# Shaping a nanobody against ClpS

Our target was the Clp protease adaptor ClpS from Bacteroidota: MNTPHIHIYAAVKPEEEHDVDVLTDVQQPWSLIVWNDEVNTFDWVIETLVDVCGHSEEQAEQCALMIHFKGKYAVKNGDYDTLKPMCDAITERGIGATVETVADK

Our starting binder was this nanobody: QVQLQESGGGLVQPGGSLRLSCAASGFTLSSDIMNWVRQAPGEGREWVSSITGKKGRTYYADSVKGRFTIARDNVKNTLYLLMDSLKSDDTAVYYCARINSNGMLKDDGSNSWGQGTQVTVSS

Structure prediction before any mutation:
């Protein structure tokens, strides 16, 4: 029964209806940060990123280079519930990692 | 003993091109991760580009992607950085740097750096 007679405004102006889910459009403000350290090899970090984060070998190599040269690197962005288990798995392997907001400077 | 010697720097106008060279001795260049790093006046070191060991994968900083090309010549044991579309922000000392393929993530003790070559982009 979506006869056009009602829609002219209701179907067209869902927009500024304050029940728009703009307030529920949670962006993905979290980053999984991996930190440089003195105890882990390039190969171990690469293997961990492939196994835990699902990175390709190429992506993991790039991440390891960034961690080395910059001291830390955001290896994955996403929601907290996705990143936290990955962070825990990485830290269990002896590699420093945190989950941080991307809005924080 | 590991030695790295950069060359090819100079003064160039914006939009110009340069090719940097890094002659390596004391190790097989294709077995390690080879890197270009630059340092502008008053700033810290900035990673520019890398080429990995046997597979020869290349990686670039966003600031140079599409303008710079890293390459190596395994016969001459020499690393190159081909720089095109140079900008004033590219002015820096450029260093060739080696990362041992089996080295620690943070361990600069197994890494080697050259003396650097100055690149100046000025109109």
């Amino acid at each position: 029964m979506n006869t056009p007679h009602i829609h002219i405004y209701a179907a067209v102006k869902p927009e500024e209806e304050h029940d728009v889910d703009v307030l529920t459009d949670v962006q993905q403000p979290w980053s999984l940060i991996v930190w440089n350290d003195e105890v882990n090899t390039f190969d171990w970090v690469i293997e961990t990123l492939v196994d835990v984060c699902g990175h390709s070998e190429e992506q993991a190599e790039q991440c390891a280079l960034m961690i080395h040269f910059k001291g830390k690197y955001a290896v994955k962005n996403g929601d907290y519930d996705t990143l936290k288990p990955m962070c825990d798995a990485i830290t269990e392997r002896g590699i420093g990692a945190t989950v941080e907001t991307v809005a924080d400077k | 003993q590991v030695q790295l010697q950069e060359s090819g720097g100079g003064l160039v106008q914006p939009g110009g091109s340069l090719r940097l060279s890094c002659a390596a001795s004391g190790f097989t260049l294709s077995s390690d991760i080879m890197n270009w790093v630059r340092q502008a006046p008053g700033e810290g070191r900035e990673w520019v580009s890398s080429i990995t060991g046997k597979k020869g994968r290349t990686y670039y900083a966003d600031s140079v992607k599409g303008r710079f090309t890293i390459a190596r010549d395994n016969v001459k044991n020499t690393l190159y950085l081909l720089m095109d579309s140079l900008k004033s922000d590219d002015t820096a000392v450029y260093y060739c740097a080696r990362i041992n393929s089996n080295g620690m993530l943070k361990d600069d003790g197994s890494n080697s750096w050259g003396q650097g070559t100055q690149v100046t982009v000025s109109s």

The site on ClpS combined a loop, Asn36 to Thr41, a largely hydrophobic surface around Phe42, Leu65 and Phe69, and an acidic helical patch of Glu57, Glu58 and Glu61. The binder's CDR3 followed the loop, CDR2 faced the acids, and CDR1 and the framework met Phe69. Numbering ran sequentially along each chain, without an antibody scheme.

Every structure and binding outcome here was computed, and none was tested by experiment. Each round changed the baseline, meaning the best binder so far, and only an improvement replaced it.

Round 1. With N35R, I99N and K106T in place, the binder was predicted to fall far below the baseline. Binder Asn35 and Ile99 had rested against target Phe69, while binder Lys106 paired with target Glu38. No reliable pose emerged, so we could only suspect that added charge and polarity suited the aromatic surface poorly.

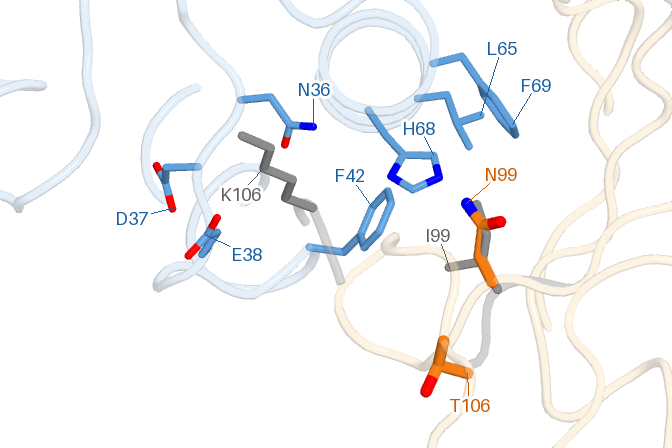
K106T and I99N are overlaid on the earlier pose near target Glu38, Phe42 and Phe69, with old side chains gray, new ones orange and the target blue. Dashes in these pictures mark polar contacts in a single prediction; a bond that most other predictions lack is treated as absent in the text.

Round 2. We tried N35F in CDR1, and predicted affinity worsened. The new ring still touched target Phe69, but binder Ile99 lost that contact, and binder Met104 left target Thr41. The bulkier residue may have crowded its neighbors.

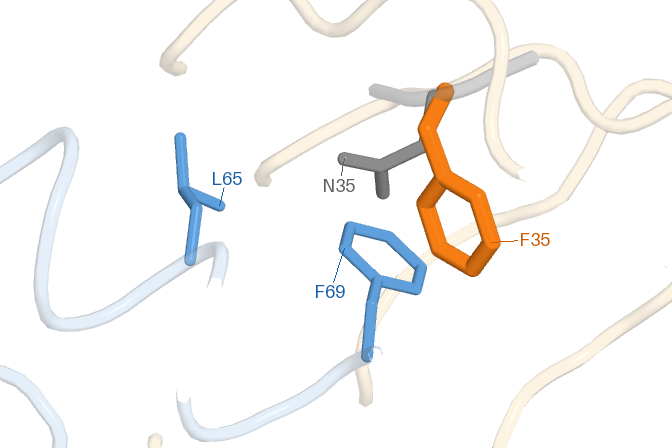
N35F is shown beside target Leu65 and Phe69.

Round 3. The CDR3 changes M104T, L105I and D107A were classed as affinity-enhancing in the prediction, and all three were carried forward. Binder Thr104 lay against target Glu38 and Val39, where methionine had met Val39 and Thr41. Ile105 kept the backbone hydrogen bond to target Asn40 and shifted its packing toward Thr41 and Val45. D107A removed a charge near an acidic loop. Any of these could have helped.

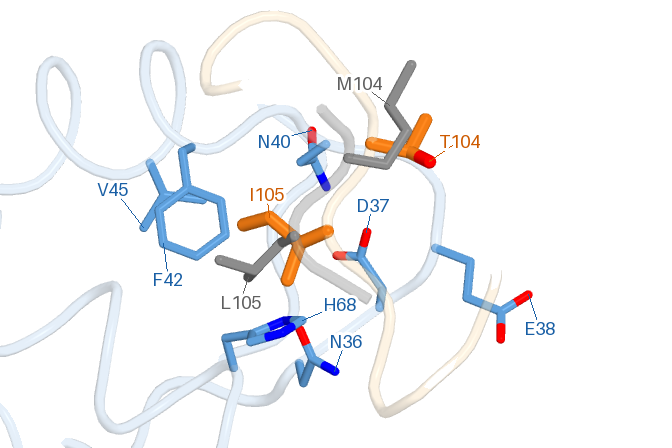
L105I and M104T are shown with target Glu38, Asn40, Phe42 and Val45.

Round 4. Checked computationally, S101P and T104R looked like a wash and were not kept. Binder Pro101 turned glancing contacts into backbone hydrogen bonds with target Phe42 and Asp43, while Arg104 met the same target residues as threonine. Extra hydrogen bonds brought no evident net gain.

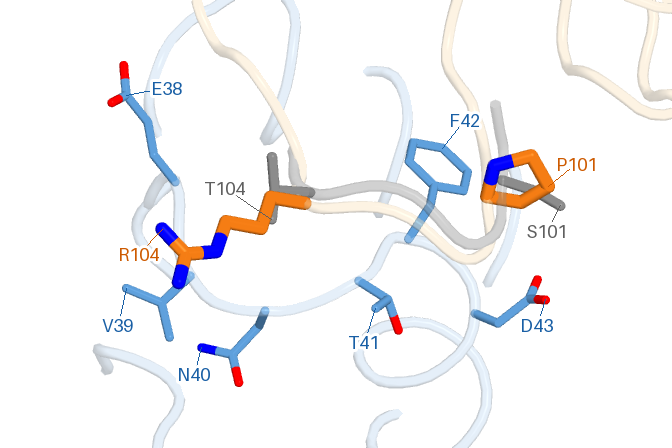
T104R and S101P are shown along target Glu38 to Asp43.

Round 5. After K55R, I99V and I105V, the binder was expected to bind far more loosely. Its Lys55 had paired with target Glu57, and both isoleucines had pressed on target Phe42. The variant could not be placed with confidence, but shortening both may have left that ring poorly covered.

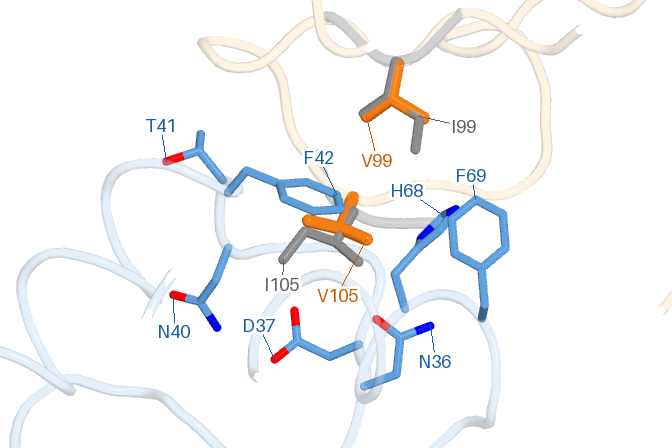
I105V and I99V are overlaid on the earlier pose near target Asn40, Phe42 and His68.

Round 6. For Y59D and I105W, modelled binding worsened sharply. In CDR2, Tyr59 had lain across target Glu58, Glu61, Gln62 and Leu65, while CDR3's Ile105 sat against target Phe42 and Val45. Without a dependable structure, repulsion of the aspartate and crowding by the tryptophan remained guesses.

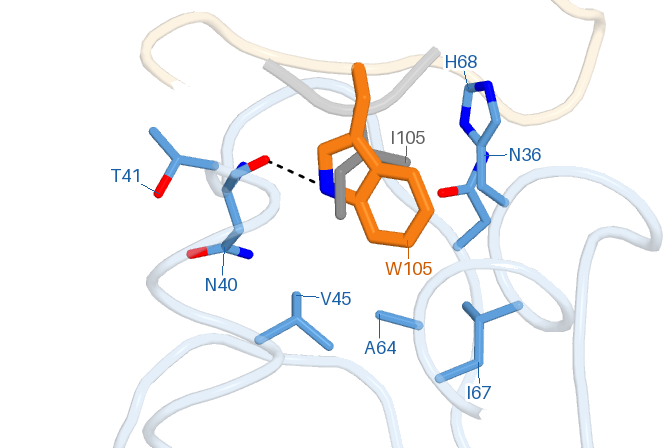
I105W is shown among target Asn36, Val45, Ala64 and Ile67.

Round 7. With N100P, N102G and G103A in place, the binder was predicted to outbind the baseline, and replaced it. Its Ala103 made a backbone hydrogen bond with target Phe42, restoring one lost in round 3. Pro100 had no stable target contact and Gly102 only grazed target Thr41, so any help from them probably came through CDR3's shape.

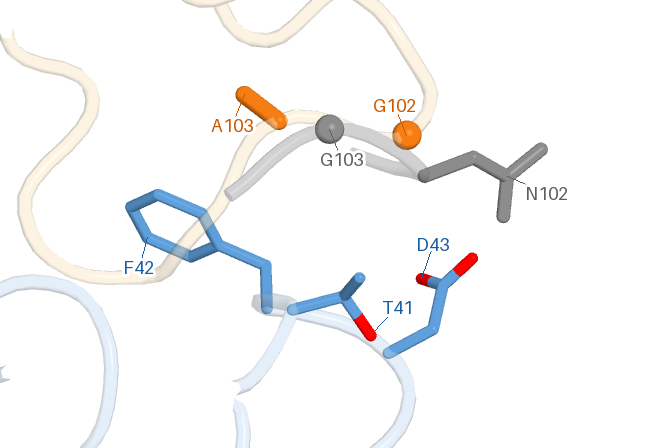
G103A and N102G are shown beside target Thr41, Phe42 and Asp43.

Round 8. We tried T52N, I99L and G102K, and computed affinity dropped. In CDR2, Asn52 gained a hydrogen bond to target Glu61, while Leu99 and Lys102 kept their predecessors' contacts. The cost may have lain elsewhere: binder Ile33 left target Phe42, and binder Lys106 lost its backbone bond to target Asn36.

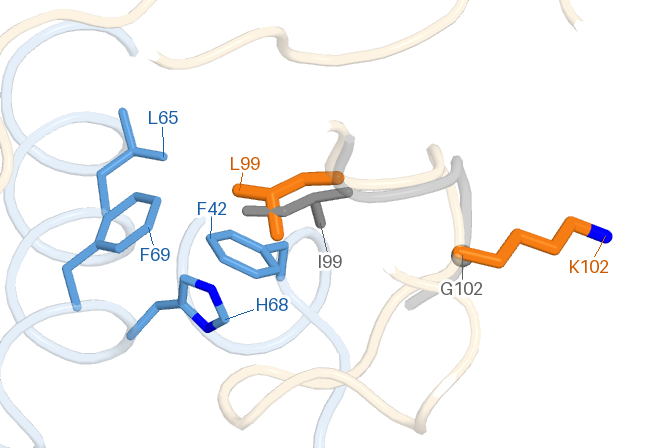
I99L and G102K are shown with target Phe42, His68 and Phe69.

Round 9. The changes I99L, I105L and N111S were predicted to be strongly affinity-reducing. Binder Ile105 had by now settled against target Asn36 and Asp37, and leucine gave up that packing. Ser111 lost a faint touch on target His68, and binder Lys55 lost its salt bridge. Side-chain branching may have mattered, though these modest differences hardly explained so large a fall.

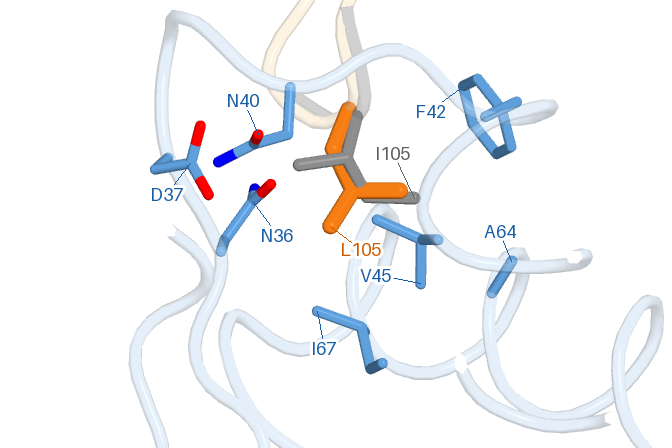
I105L is shown with target Asn36, Asp37, Phe42 and Val45.

Round 10. Modelled on the newer baseline, N35F looked like a major downgrade. The ring again met target Phe69, but now the framework's Val37 lost its contact there, and binder Lys55 parted from target Glu57. Once more, phenylalanine seemed to displace a neighbor.

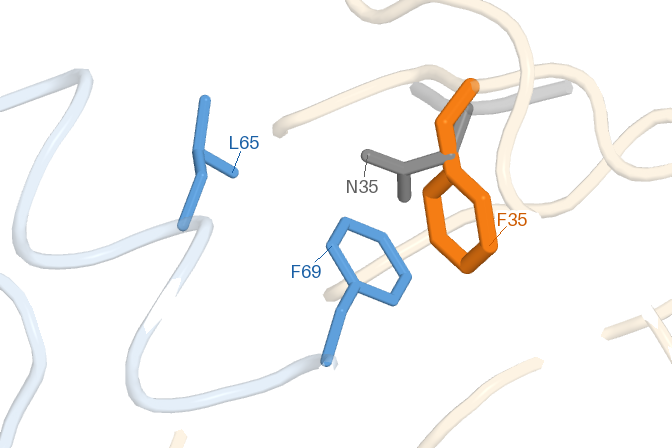
N35F is shown near target Leu65 and Phe69.

Round 11. After T52N, Y59D and T104S, predicted binding was much weaker. Binder Asn52 again bonded to target Glu61, and Ser104 lost target Val39. Asp59 replaced tyrosine's broad packing with a negative charge beside target Glu58 and Glu61, a plausible source of repulsion.

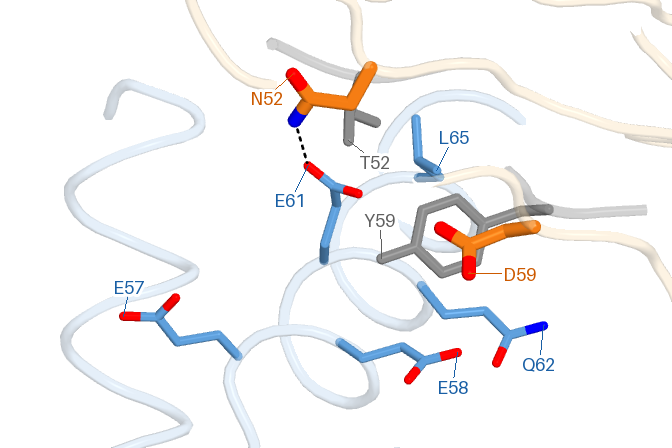
Y59D and T52N are shown facing target Glu58, Glu61 and Leu65.

Round 12. For R57S and Y59G, computed binding worsened greatly. Binder Ser57 formed hydrogen bonds but surrendered arginine's salt bridges to target Glu57 and Glu61. Gly59 merely brushed target Leu65 and Met66. Small residues apparently could not replace the charge and surface removed from CDR2.

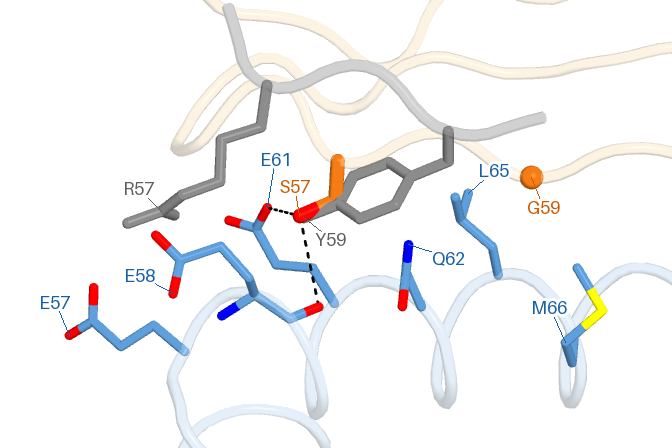
R57S and Y59G are shown with target Glu57, Glu61, Leu65 and Met66.

Round 13. With Y59N, I99Y and A103Q in place, the binder was predicted to trail the baseline badly. The old residues had engaged the target's acidic helix and Phe42. No trustworthy pose was found, so the damage could not be traced.

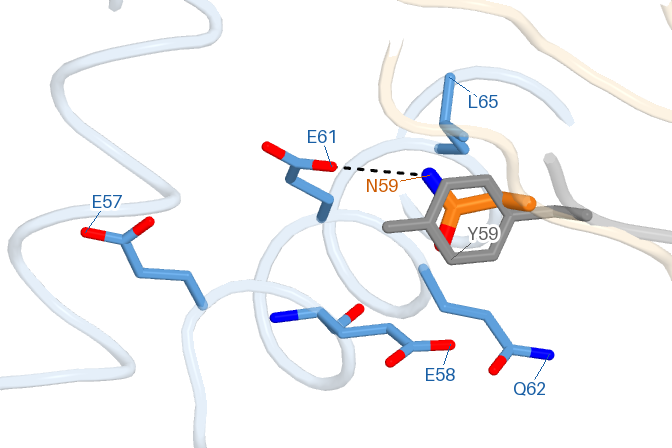
Y59N is shown near target Glu58, Glu61 and Gln62.

Round 14. We tried S31K and N111T, and predicted affinity improved, so both were kept. Position 31 in CDR1 had no lasting target contact before or after, and binder Thr111 skimmed target His68 as asparagine had. The contacts did not explain the gain, though added positive charge might suit this acidic site.

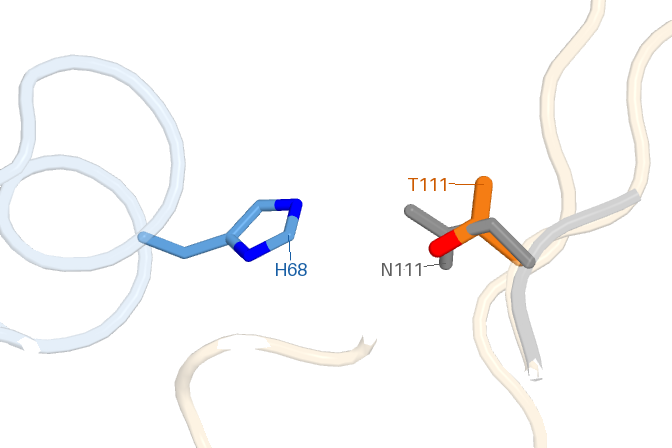
N111T is shown beside target His68.

Round 15. The single change K106N was computed to be affinity-enhancing and joined the baseline. Asparagine gave up the salt bridge to target Glu38 but kept the loop packing and backbone bonds to Asn36 and Asp37. Binder Ala107 took over a backbone bond to target His68, and binder Asp108 no longer sat near target Glu38. That eased repulsion may have helped offset the lost bridge, and another lost at binder Lys55.

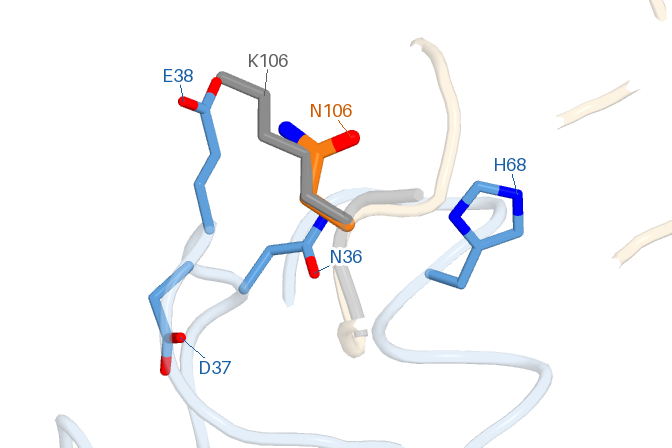
K106N is shown with target Asn36, Asp37, Glu38 and His68.

Round 16. Checked computationally, T52N, A103S and I105W looked like a severe downgrade. Binder Trp105 added hydrogen bonds to target Asn36 and Asp37, and Asn52 added one to target Glu61. Yet the binder's Ser103 and Asn106 lost their backbone bonds, and its Arg57 lost a salt bridge. The large ring may have disturbed CDR3's fit.

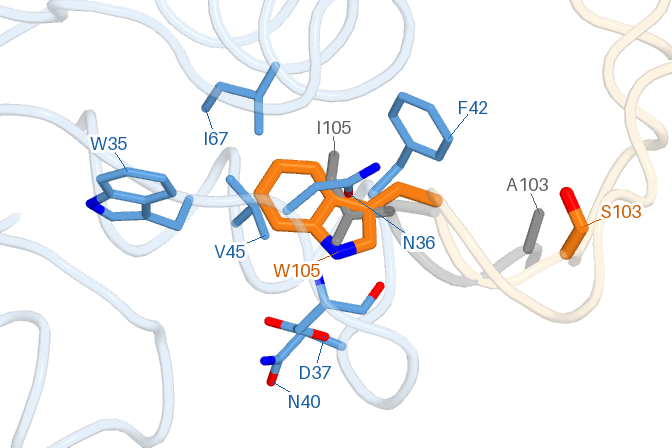
I105W and A103S are shown with target Asn36, Asp37, Asn40 and Phe42.

Round 17. After Y59R and I99L, the binder was expected to hold far more loosely. Its Tyr59 had covered the target's acidic helix, and its Ile99 had touched target Phe42. The new pose was too uncertain to interpret, but offering the acids a positive charge was evidently not enough in this pairing.

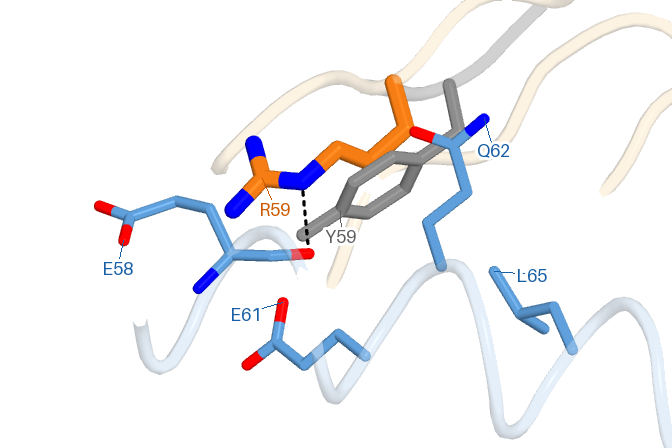
Y59R is shown near target Glu58, Glu61 and Leu65.

Round 18. For N35I, Y59L and G102S, modelled binding fell steeply. Binder Ile35 still met target Phe69, and Ser102 stayed peripheral. Leu59 retained some packing but lost target Leu65 and the hydrogen bond to Glu61, suggesting that tyrosine's reach and hydroxyl both mattered.

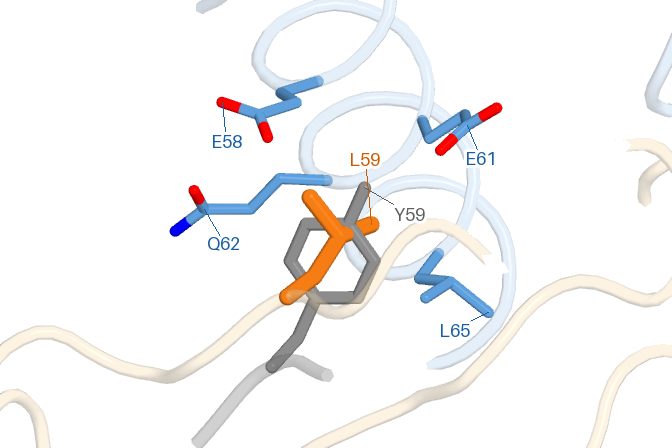
Y59L is shown with target Glu58, Glu61, Gln62 and Leu65.

The best design came from round 15 and was predicted to bind far better than the start. It carried S31K, N100P, N102G, G103A, M104T, L105I, K106N, D107A and N111T: QVQLQESGGGLVQPGGSLRLSCAASGFTLSKDIMNWVRQAPGEGREWVSSITGKKGRTYYADSVKGRFTIARDNVKNTLYLLMDSLKSDDTAVYYCARIPSGATINADGSTSWGQGTQVTVSS

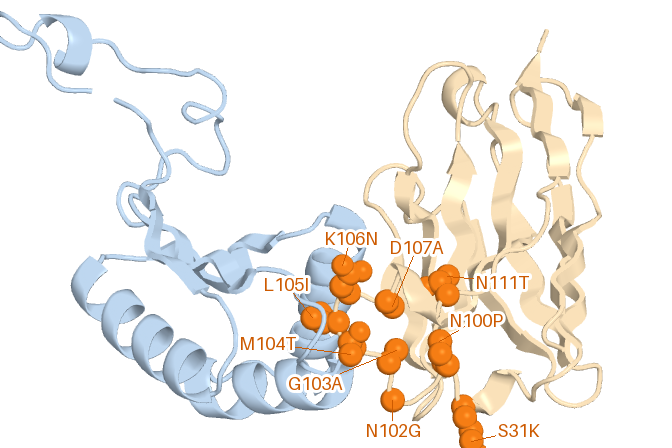
The final complex is shown with the target pale blue, the binder pale orange and the changed side chains as orange spheres.

So what did this target want? The predictions favored a CDR3 whose backbone bonded to target Asn36, Asp37, Asn40, Phe42 and His68. That loop carried a small Ala103, a neutral Asn106, and isoleucines at 99 and 105 against target Phe42. In CDR2, they favored positive Arg57 and aromatic, hydrogen-bonding Tyr59 against the acidic helix. Around target Phe69, they favored the binder's compact Asn35 beside hydrophobic Val37 and Trp47.

They disfavored phenylalanine at binder position 35, every design replacing Tyr59 or Ile99, and those exchanging Ile105 for valine, leucine or tryptophan, although only N35F among these was tested alone. Preserving packing and backbone fit appeared a better guide than adding hydrogen bonds or keeping every salt bridge.